Designing a minibinder against maltodextrin glucosidase

A tryptophan on a beta strand lies at the heart of this site on maltodextrin glucosidase from Enterobacterales, offering the broad face of its indole ring to a 94-residue helical minibinder. Nothing here has been measured: the structures are predictions, and every statement about binding is inferred from them.

Target sequence: MMLNAWHLPVPPFVKQSKDQLLITLWLTGEDPPQRIMLRTEHDNEETSVPMHKQRSQPQLGVTAWRAAIDLSSGQPRRRYSFKLLWHDRQRWFTPQGFSRMPPARLEQFAVDVPDIGPQWAADQIFYQIFPDRFRP

Starting binder sequence: NEDADDPELTEEEKERRIRRLRREVRELQRRLERLMGEEPPNEEIEYAKEAIEVAAVFLANGPPMYSVKELRKFVKIAGGMLEEVLEEHRRRRQ

Structure prediction before any mutation:
């Protein structure tokens, strides 16, 4: 089974817990990365936060990874992407899928804090649409 | 791409398979609810719950971001996670 990544900037993948934004990435399939870094942009600076395995079931080929972003800095919009690291290669995961190249700012996932929840799904044209996937 | 849907699959067939997967997810939710009525919450139950919610979100949003084949595989994985929690529950009650 090929490695797949599963994320949408909605619950349950993105949740606010007190003054943190919890971001979860699910991986399924074979050949999982050794490490995953959550790249975020904040005040014109890029930061990378290590993600941690929440639960791994290798016999099922599934692992959930989570990281927390500090919300105390007050910016409403968060842009982020996932950097997956193997011993000999790296890949980025964004709404466009896997890529060997770092994403541009607007190619990343986006969420408006505190507007996390079912209502933001109606606005997802801005955040998560994969145009090729929506054209039969 | 071995995970892509068969190009001969009609939209009506895809819709039927998605409806079947939605029914499977609803059954997983019912089984989970029964377990949660017998057990206090814990991390293992919460992760199984999250996997089932992930499946439900992708099936409900119906975007063709993932093939029907990929979605079916995820539903089977979520079911496997629930089965592991149910088996542990039975062991604790023996």
């Amino acid at each position: 089974m090929m490695l797949n990544a599963w994320h949408l900037p909605v619950p349950p993948f993105v949740k606010q817990s007190k003054d943190q934004l919890l971001i979860t990435l699910w991986l399924t399939g074979e050949d999982p990365p050794q490490r995953i870094m959550l790249r975020t942009e904040h005040d014109n600076e890029e930061t990378s936060v290590p993600m941690h395995k929440q639960r791994s079931q290798p016999q099922l080929g599934v692992t959930a990874w989570r990281a927390a972003i500090d919300l105390s800095s007050g910016q409403p919009r968060r842009r982020y992407s996932f950097k997956l690291l193997w011993h000999d290669r790296q890949r980025w995961f964004t709404p466009q899928g896997f890529s060997r190249m770092p994403p541009a700012r607007l190619e990343q996932f986006a969420v408006d804090v505190p507007d996390i929840g079912p209502q933001w799904a109606a606005d997802q044209i801005f955040y998560q649409i994969f145009p090729d996937r929506f054209r039969p | 791409n071995e995970d892509a849907d068969d190009p001969e699959l009609t939209e009506e067939e895809k819709e039927r398979r998605i409806r079947r997967l939605r029914r499977e997810v609803r059954e997983l939710q019912r089984r989970l609810e029964r377990l949660m009525g017998e057990e206090p919450p814990n991390e293992e139950i919460e992760y199984a719950k999250e996997a089932i919610e992930v499946a439900a979100v992708f099936l409900a949003n119906g975007p063709p971001m993932y093939s029907v084949k990929e979605l079916r595989k995820f539903v089977k994985i979520a079911g496997g996670m629930l089965e592991e929690v149910l088996e542990e529950h039975r062991r604790r009650r023996q």

That tryptophan is the target's W26, and it is initially covered by E50, A51 and V54 from binder helix 2 and F74 and M81 from helix 3. To one side, the target presents a hydrophobic patch of W6, L8 and F13. To the other, it mixes polar R55 and Q57 with nonpolar L60 and V62. Each design below is made from the current lead, at first the starting binder, and compared with it. Edits are always to the binder, and they carry forward only when a design takes the lead.

1. E50Q+M81D changes both interface helices. E50 forms salt bridges with target K15 and R66 and leans on W26, while M81 lies against target W26, Q57, L60 and V62. The pair is expected to reduce affinity greatly. No reliable complex emerges, so the new contacts are unknown. Placing a carboxylate on a largely nonpolar surface is plausibly costly, as is neutralizing E50, but the effects cannot be separated.

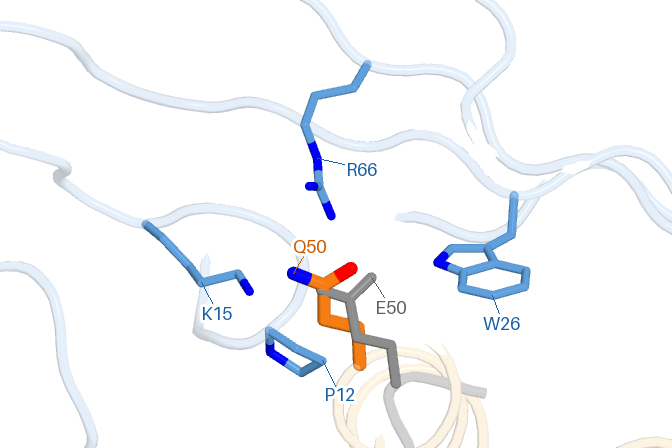
E50Q is laid onto the earlier design's pose near target P12, K15, W26 and R66, with the old side chain gray, the new one orange and target residues blue. In every panel, a dashed line is a polar contact in that particular model; the text goes by what most predictions agree on, which may be fewer bonds.

2. P64W+I77K alters a loop proline with no lasting target contact and a helix 3 isoleucine resting on target T28 and V62. The calculation strongly disfavors it. K77 keeps those neighbors and hydrogen bonds to the backbone of target L60, W64 grazes target F126, and binder E2 leaves target M2. The hydrogen bond may not repay the cost of partly burying a charge, although losing the loop's rigid proline could also matter.

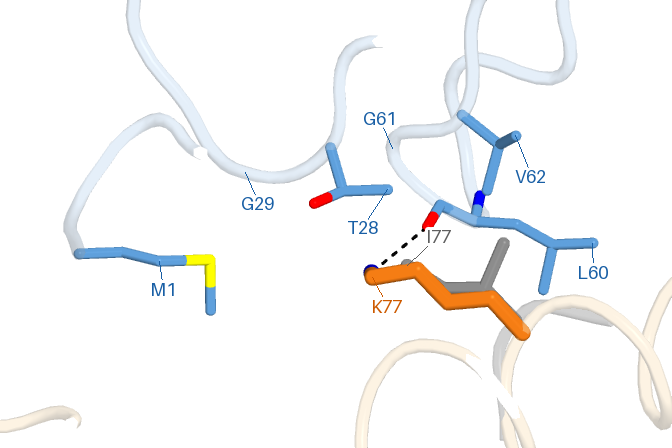
I77K is shown with target M1, T28, G29, L60, G61 and V62.

3. E11F+I77F replaces a helix 1 glutamate outside the interface and the same isoleucine over target T28 and V62. This design is expected to reduce affinity. F11 finds no steady partner, and F77 meets target W26 and V62. Binder Y66 gains a hydrogen bond to the target's H7 backbone, but binder F74, M81 and E84 lose target T28, Q57 and Q59, respectively. The bulkier ring may unsettle the seating of helix 3.

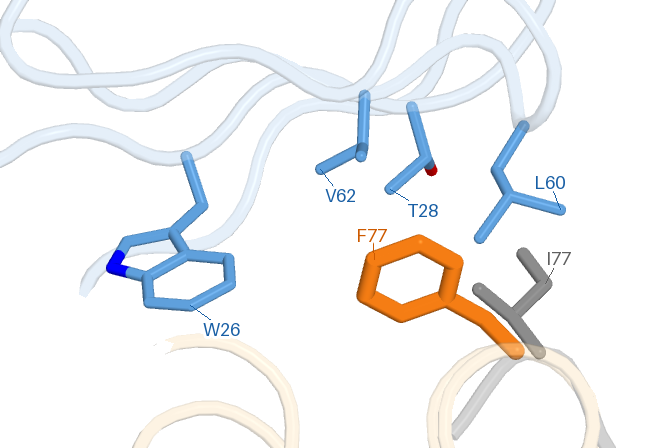
I77F appears with target W26, T28, L60 and V62, the old binder laid onto the new pose.

4. Y47F+Y66N replaces two tyrosines. Y47 in helix 2 touches target R55, while Y66 in the loop touches target W6 and hydrogen bonds to the A5 backbone. The design is expected to enhance affinity and becomes the current lead, carrying both edits forward. The binder shifts, and F47 nestles among target W26, R55, S56, Q57 and V62, while N66 keeps only W6. Binder M65 gains target Q96, whereas binder E2, E50 and M81 part from target M2, R66 and Q57, respectively. Shedding the hydroxyl may let ring 47 sit deeper, though neither edit is tested alone.

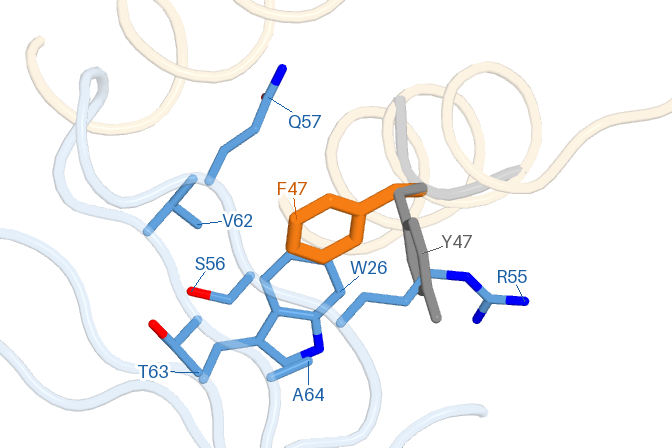
Y47F is shown with target W26, R55, S56, Q57, V62, T63 and A64, the old binder laid onto the new pose.

5. K73Q+F74I edits neighbors in helix 3, where K73 touches target M1 and F74 spans target W6, W26 and T28. Predicted affinity is about the same, so the current lead stays. In a shifted pose, I74 reaches only W6, while Q73 keeps M1 and hydrogen bonds to target N4, T28 and the M2 backbone. These polar bonds may offset the packing lost at binder positions 74, 65 and 70.

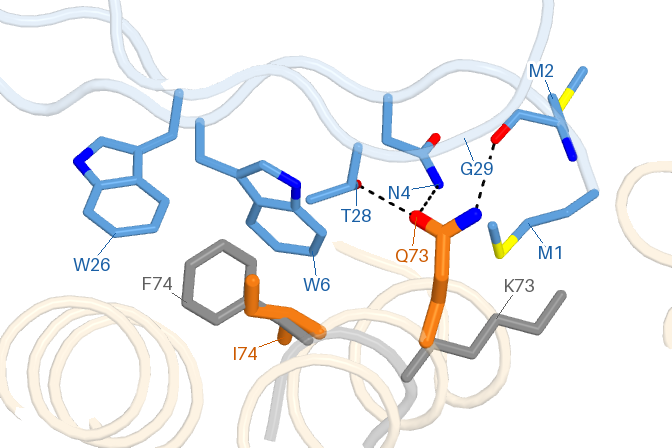
K73Q+F74I is drawn beside target M1, M2, N4, W6, W26, T28 and G29.

6. E50Y+M65S removes a glutamate that now pairs with target R55 while touching W26, and a loop methionine lying along target P95, Q96 and G97. A large drop in affinity is expected. Y50 keeps W26 without the salt bridge, S65 makes no lasting contact, and binder F47 slips off target V62 as the pose moves. Losing both a charge pair and the loop's nonpolar foothold probably accounts for the drop.

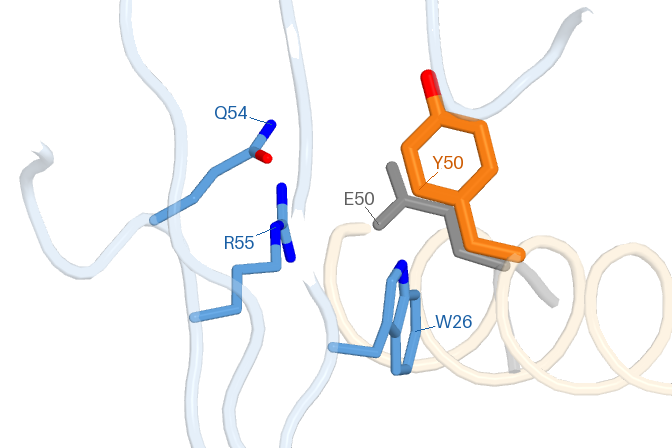
E50Y is shown with target W26, Q54 and R55.

7. Q29Y+A51D changes a helix 1 glutamine with no regular target partner and a helix 2 alanine set against target W26. It is heavily disfavored by the calculation. Y29 reaches target F126, and in the rearranged complex D51 and E50 form salt bridges with target R55 and R66, respectively. However, position 51 leaves W26, and binder F47 loses target W26, S56 and V62. New charge pairs seem poor compensation for this nonpolar packing.

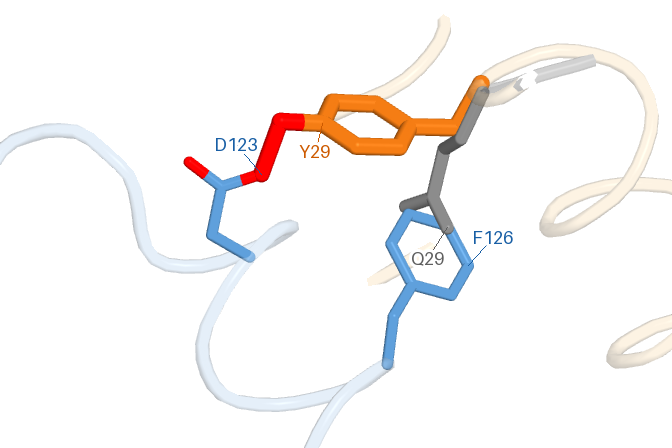
Q29Y appears near target D123 and F126, the old binder laid onto the new pose.

8. E50F+E70I makes two glutamates hydrophobic: E50, beside target W26 and R55, and E70 in helix 3, against target N4 and W6. The calculation disfavors the combination. F50 spreads over target P12, F13, T24 and W26, and I70 keeps only W6. The binder moves, gaining contacts through F47 and V57 but lifting M65 from target P95 and Q96. The added packing apparently fails to make up for the lost salt bridge and loop contacts.

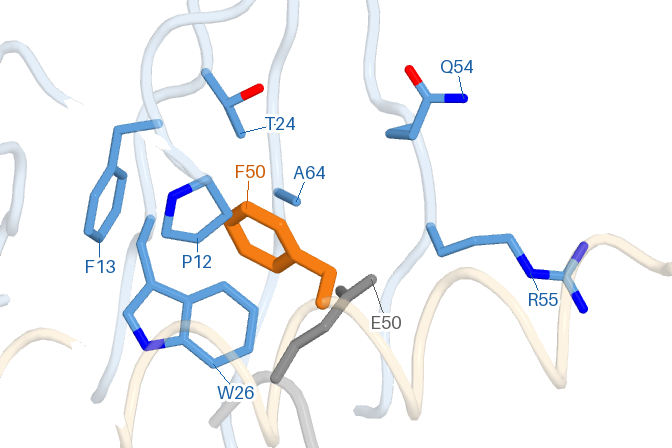
E50F is drawn among target P12, F13, T24, W26, Q54, R55 and A64.

9. F47A+E50Y swaps the ring lodged between target W26, V62 and the R55 to Q57 strand, along with the glutamate paired with R55. Affinity is expected to fall sharply. The binder cannot be placed with confidence, leaving no new contacts to interpret. A methyl group probably cannot fill the space of F47, but E50Y also appears in design 6 and may share responsibility.

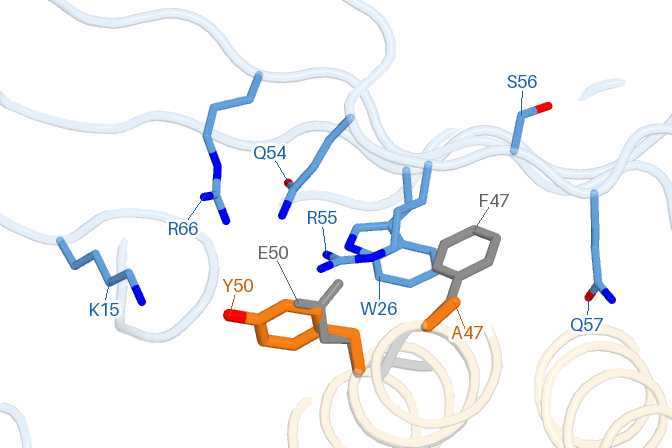
F47A+E50Y is laid onto the earlier design's pose beside target K15, W26, Q54, R55, S56, Q57 and R66.

10. L71Y+M81R alters helix 3, where L71 touches target W6 and M81 covers target L60 and V62. The calculation strongly disfavors this design and yields no trustworthy binding arrangement. Together with design 1, it suggests that charge of either sign is unwelcome at position 81, which faces aliphatic side chains. Crowding by the larger Y71 is another possibility.

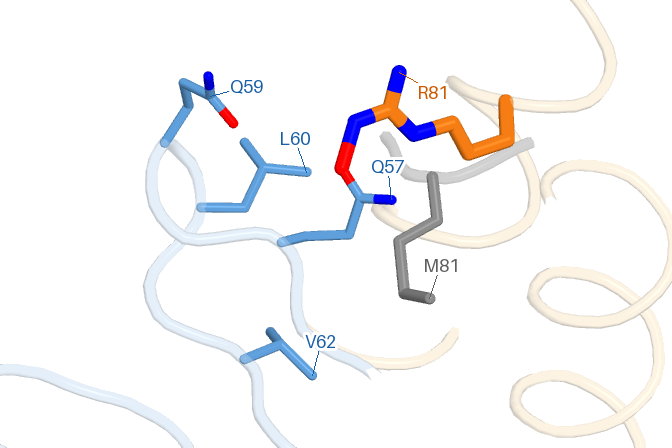
M81R is shown with target Q57, Q59, L60 and V62.

11. V54E+F58L edits successive turns of helix 2. V54 sits on target F13 and W26, and F58 on target W6, H7, L8 and F13. The pair is expected to reduce affinity. After a shift in pose, E54 keeps its aromatic neighbors, adds target P12 and hydrogen bonds to W26, while L58 keeps all but H7. Stripping water from a carboxylate between aromatic rings likely costs more than the hydrogen bond returns.

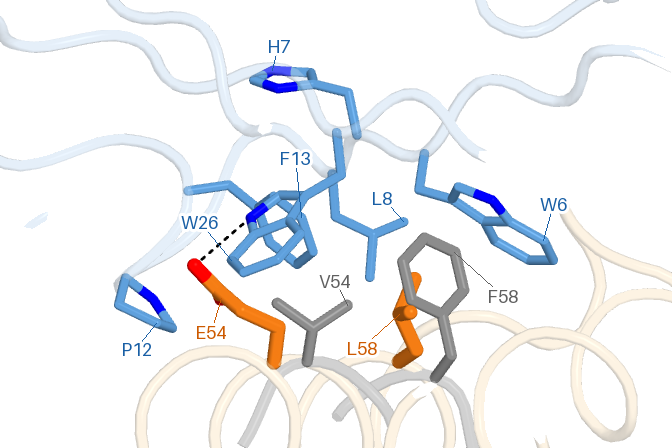
V54E+F58L appears with target W6, H7, L8, P12, F13 and W26.

12. E50Y+F74I combines edits to the glutamate beside target R55 and W26 and to the ring spanning target W6, W26 and T28. Predicted affinity is far lower. The binder repositions, with Y50 on target P12 and W26 and I74 on W6 alone. Since F74I is tolerated in design 5, the difference may lie in the missing salt bridge, the absence of Q73's hydrogen bonds, or both.

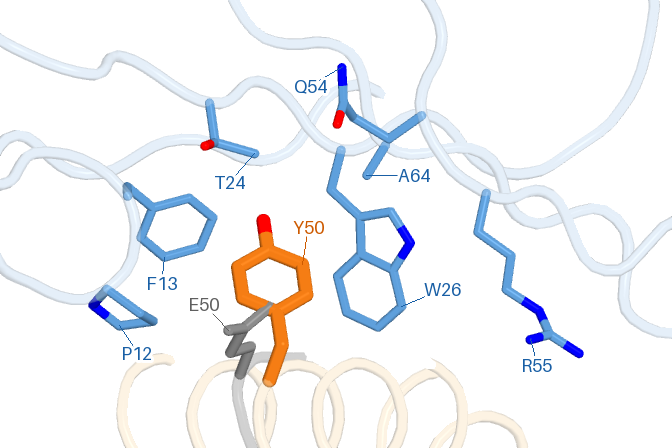
E50Y is drawn with target P12, F13, T24, W26, Q54, R55 and A64.

13. E43Q+G80I acts at the rim, where E43 in helix 2 brushes target R55 and G80 in helix 3 just reaches target L60. The calculation shows no clear preference, and neither edit is kept. Q43 remains marginal. I80 settles against L60, but the pose shifts and binder M81 loses that same leucine, so one hydrophobic contact seems simply to replace another.

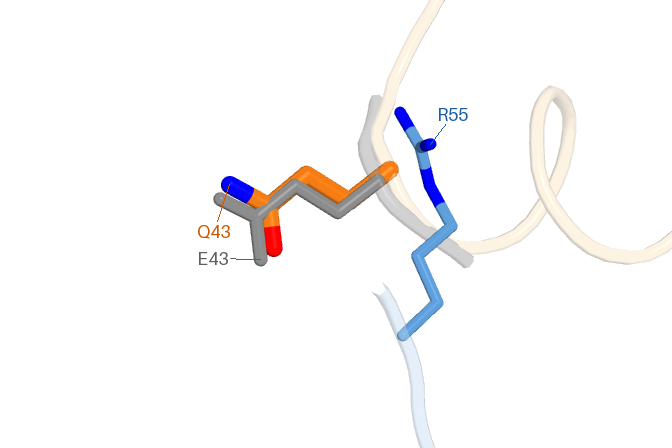
E43Q is shown beside target R55.

14. E43H+F74H puts histidine in place of the glutamate skimming target R55 and the phenylalanine across target W6, W26 and T28. This is expected to reduce affinity substantially. H43 still only skims R55, while H74 retains just W6 in an altered pose. Position 74 is the likelier cause, since a smaller, more polar ring gives up W26 and T28 with nothing like Q73 to compensate.

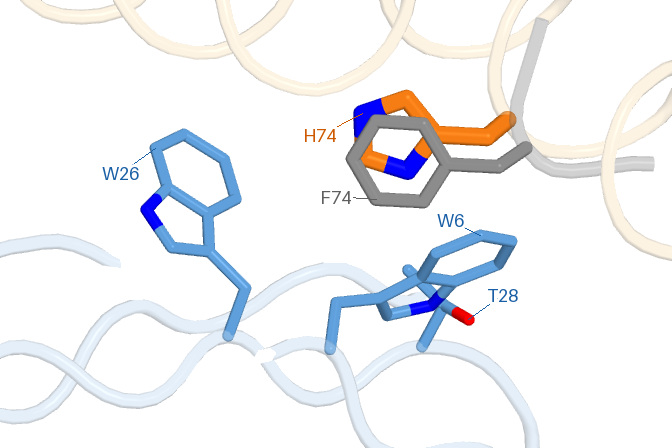
F74H appears with target W6, W26 and T28.

15. A56F+V57F enlarges adjacent helix 2 residues, of which A56 has no persistent target contact and V57 touches target F13. The design is disfavored by the calculation. F56 still lacks a partner, F57 trades F13 for target P12, and binder M65 leaves target Q96 as the pose changes. The added bulk buys little new interface, though the contacts do not clearly explain the loss.

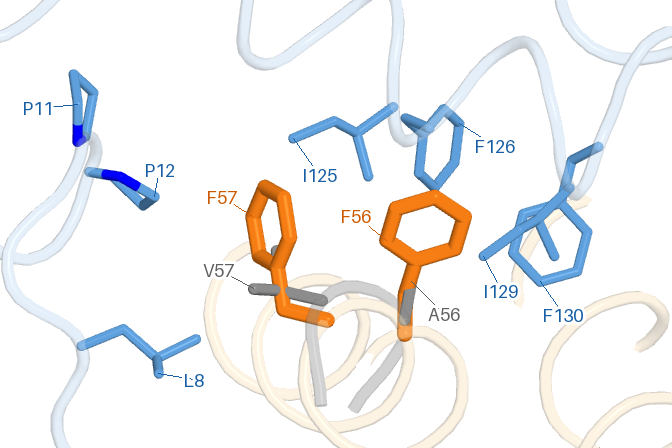
A56F+V57F is drawn with target L8, P11, P12, I125, F126, I129 and F130.

16. F58L+E84L places leucine at the ring touching target W6, H7, L8 and F13, and at a helix 3 glutamate hydrogen bonded to target Q57. The calculation favors it, and both edits pass into the current lead. L58 keeps W6, L8 and F13, L84 lies against Q57 and target L60, and the adjusted pose brings binder V57 onto target P12. Extending the nonpolar face over L60 may be worth more than an exposed hydrogen bond. F58L also occurs in disfavored design 11, so its partner edit matters and its own effect is unresolved.

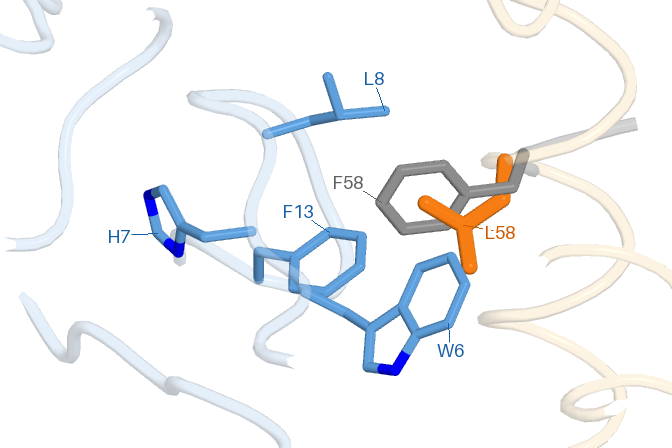
F58L is shown with target W6, H7, L8 and F13.

17. E43K+E46D changes two helix 2 glutamates that make only glancing contact with target R55. Expected affinity is essentially unchanged, and the current lead stands. K43 makes a backbone hydrogen bond with R55, while the shorter D46 loses touch with the target. That even a charge reversal passes with little effect suggests these side chains remain mostly in solvent.

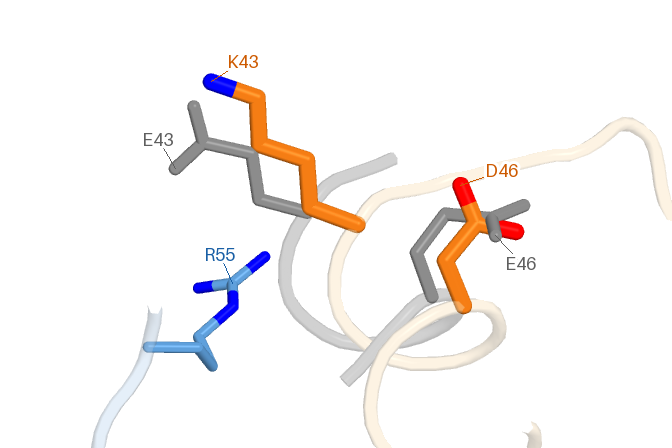
E43K+E46D appears beside target R55.

18. E70M+L71A replaces two helix 3 residues that both rest on target W6. The calculation rates it level with the current lead, so it is not adopted. M70 touches target N4 and W6 and makes a backbone hydrogen bond with W6, while A71 falls out of contact. In the new pose, binder M65 gains target L8 and P9, but binder N66 loses W6 and F74 loses T28. Gains and losses appear to cancel.

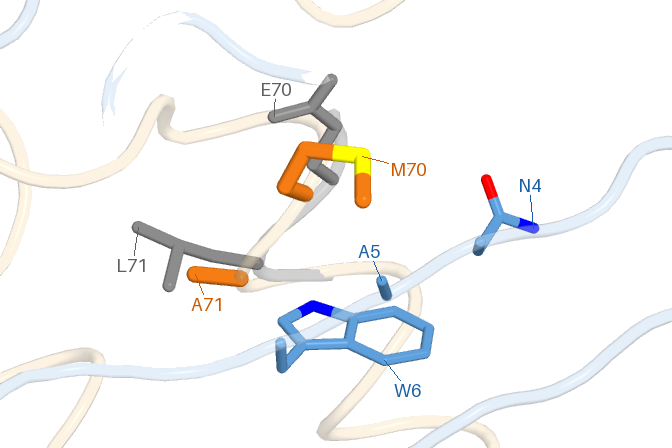
E70M+L71A is shown with target N4, A5 and W6, the old binder laid onto the new pose.

19. V57Y+N61I edits the end of helix 2, where V57 meets target P12 and N61 meets target L8. It is expected to reduce affinity. The binder shifts, Y57 stretches along target V10, P11 and P12, and I61 stays on L8. These contacts do not explain the decline, although design 15 also pairs an aromatic residue at position 57 with a predicted loss.

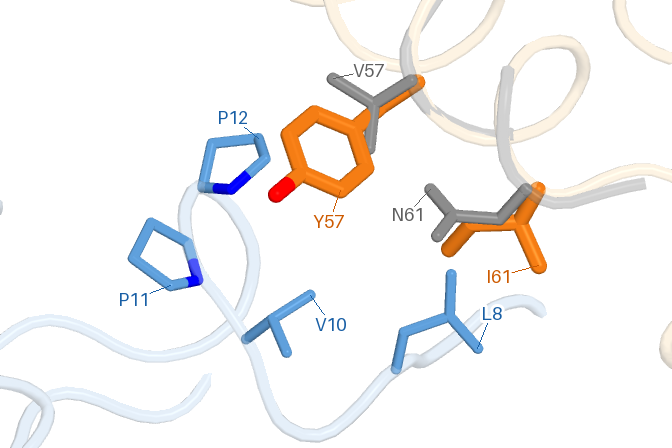
V57Y+N61I is drawn with target L8, V10, P11 and P12, the old binder laid onto the new pose.

The best design overall is design 16, which carries Y47F+F58L+Y66N+E84L. Its interface is modelled with confidence, and its predicted affinity is far higher than that of the starting binder.

Final binder sequence: NEDADDPELTEEEKERRIRRLRREVRELQRRLERLMGEEPPNEEIEFAKEAIEVAAVLLANGPPMNSVKELRKFVKIAGGMLELVLEEHRRRRQ

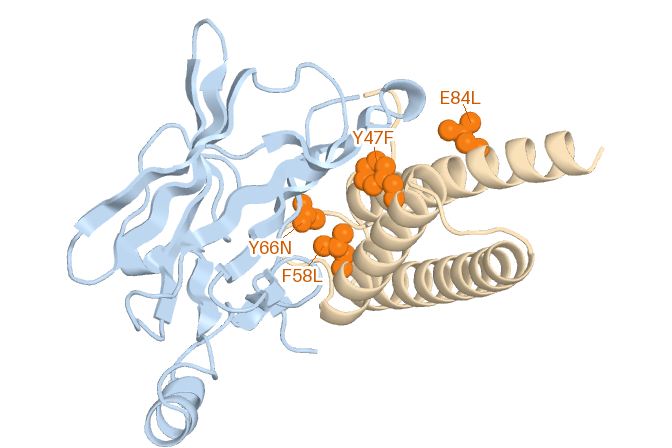
The whole final complex is shown with the target pale blue, the binder pale orange and the side chains that differ from the start as orange spheres.

Against this target, the predictions favor a continuous nonpolar face on helices 2 and 3, centered on target W26. Around that tryptophan they prefer phenylalanine at binder position 47, reaching toward target R55, Q57 and V62, with small nonpolar residues at 51 and 54. Phenylalanine at 74 links target W26 to W6, and isoleucine matches it only alongside Q73. The one charge consistently preferred is binder E50, which pairs with target R55. Every design replacing it fares worse, though always with a second edit present.

On the flanks, the favored design uses aliphatic side chains: L58 on target W6, L8 and F13, M65 on target P95, and I77, M81 and L84 along target T28, V62, L60 and Q57. A short, polar N66 suffices beside target W6, and binder positions 43, 46, 70, 71 and 80 accept some substitutions without predicted gain. Because the edits come in pairs, individual preferences remain inferences. Taken together, the predictions argue against charges at binder positions 51, 54, 77 and 81, aromatic rings at 50, 57 and 77, and shrinking the rings at 47 or 74 without compensation.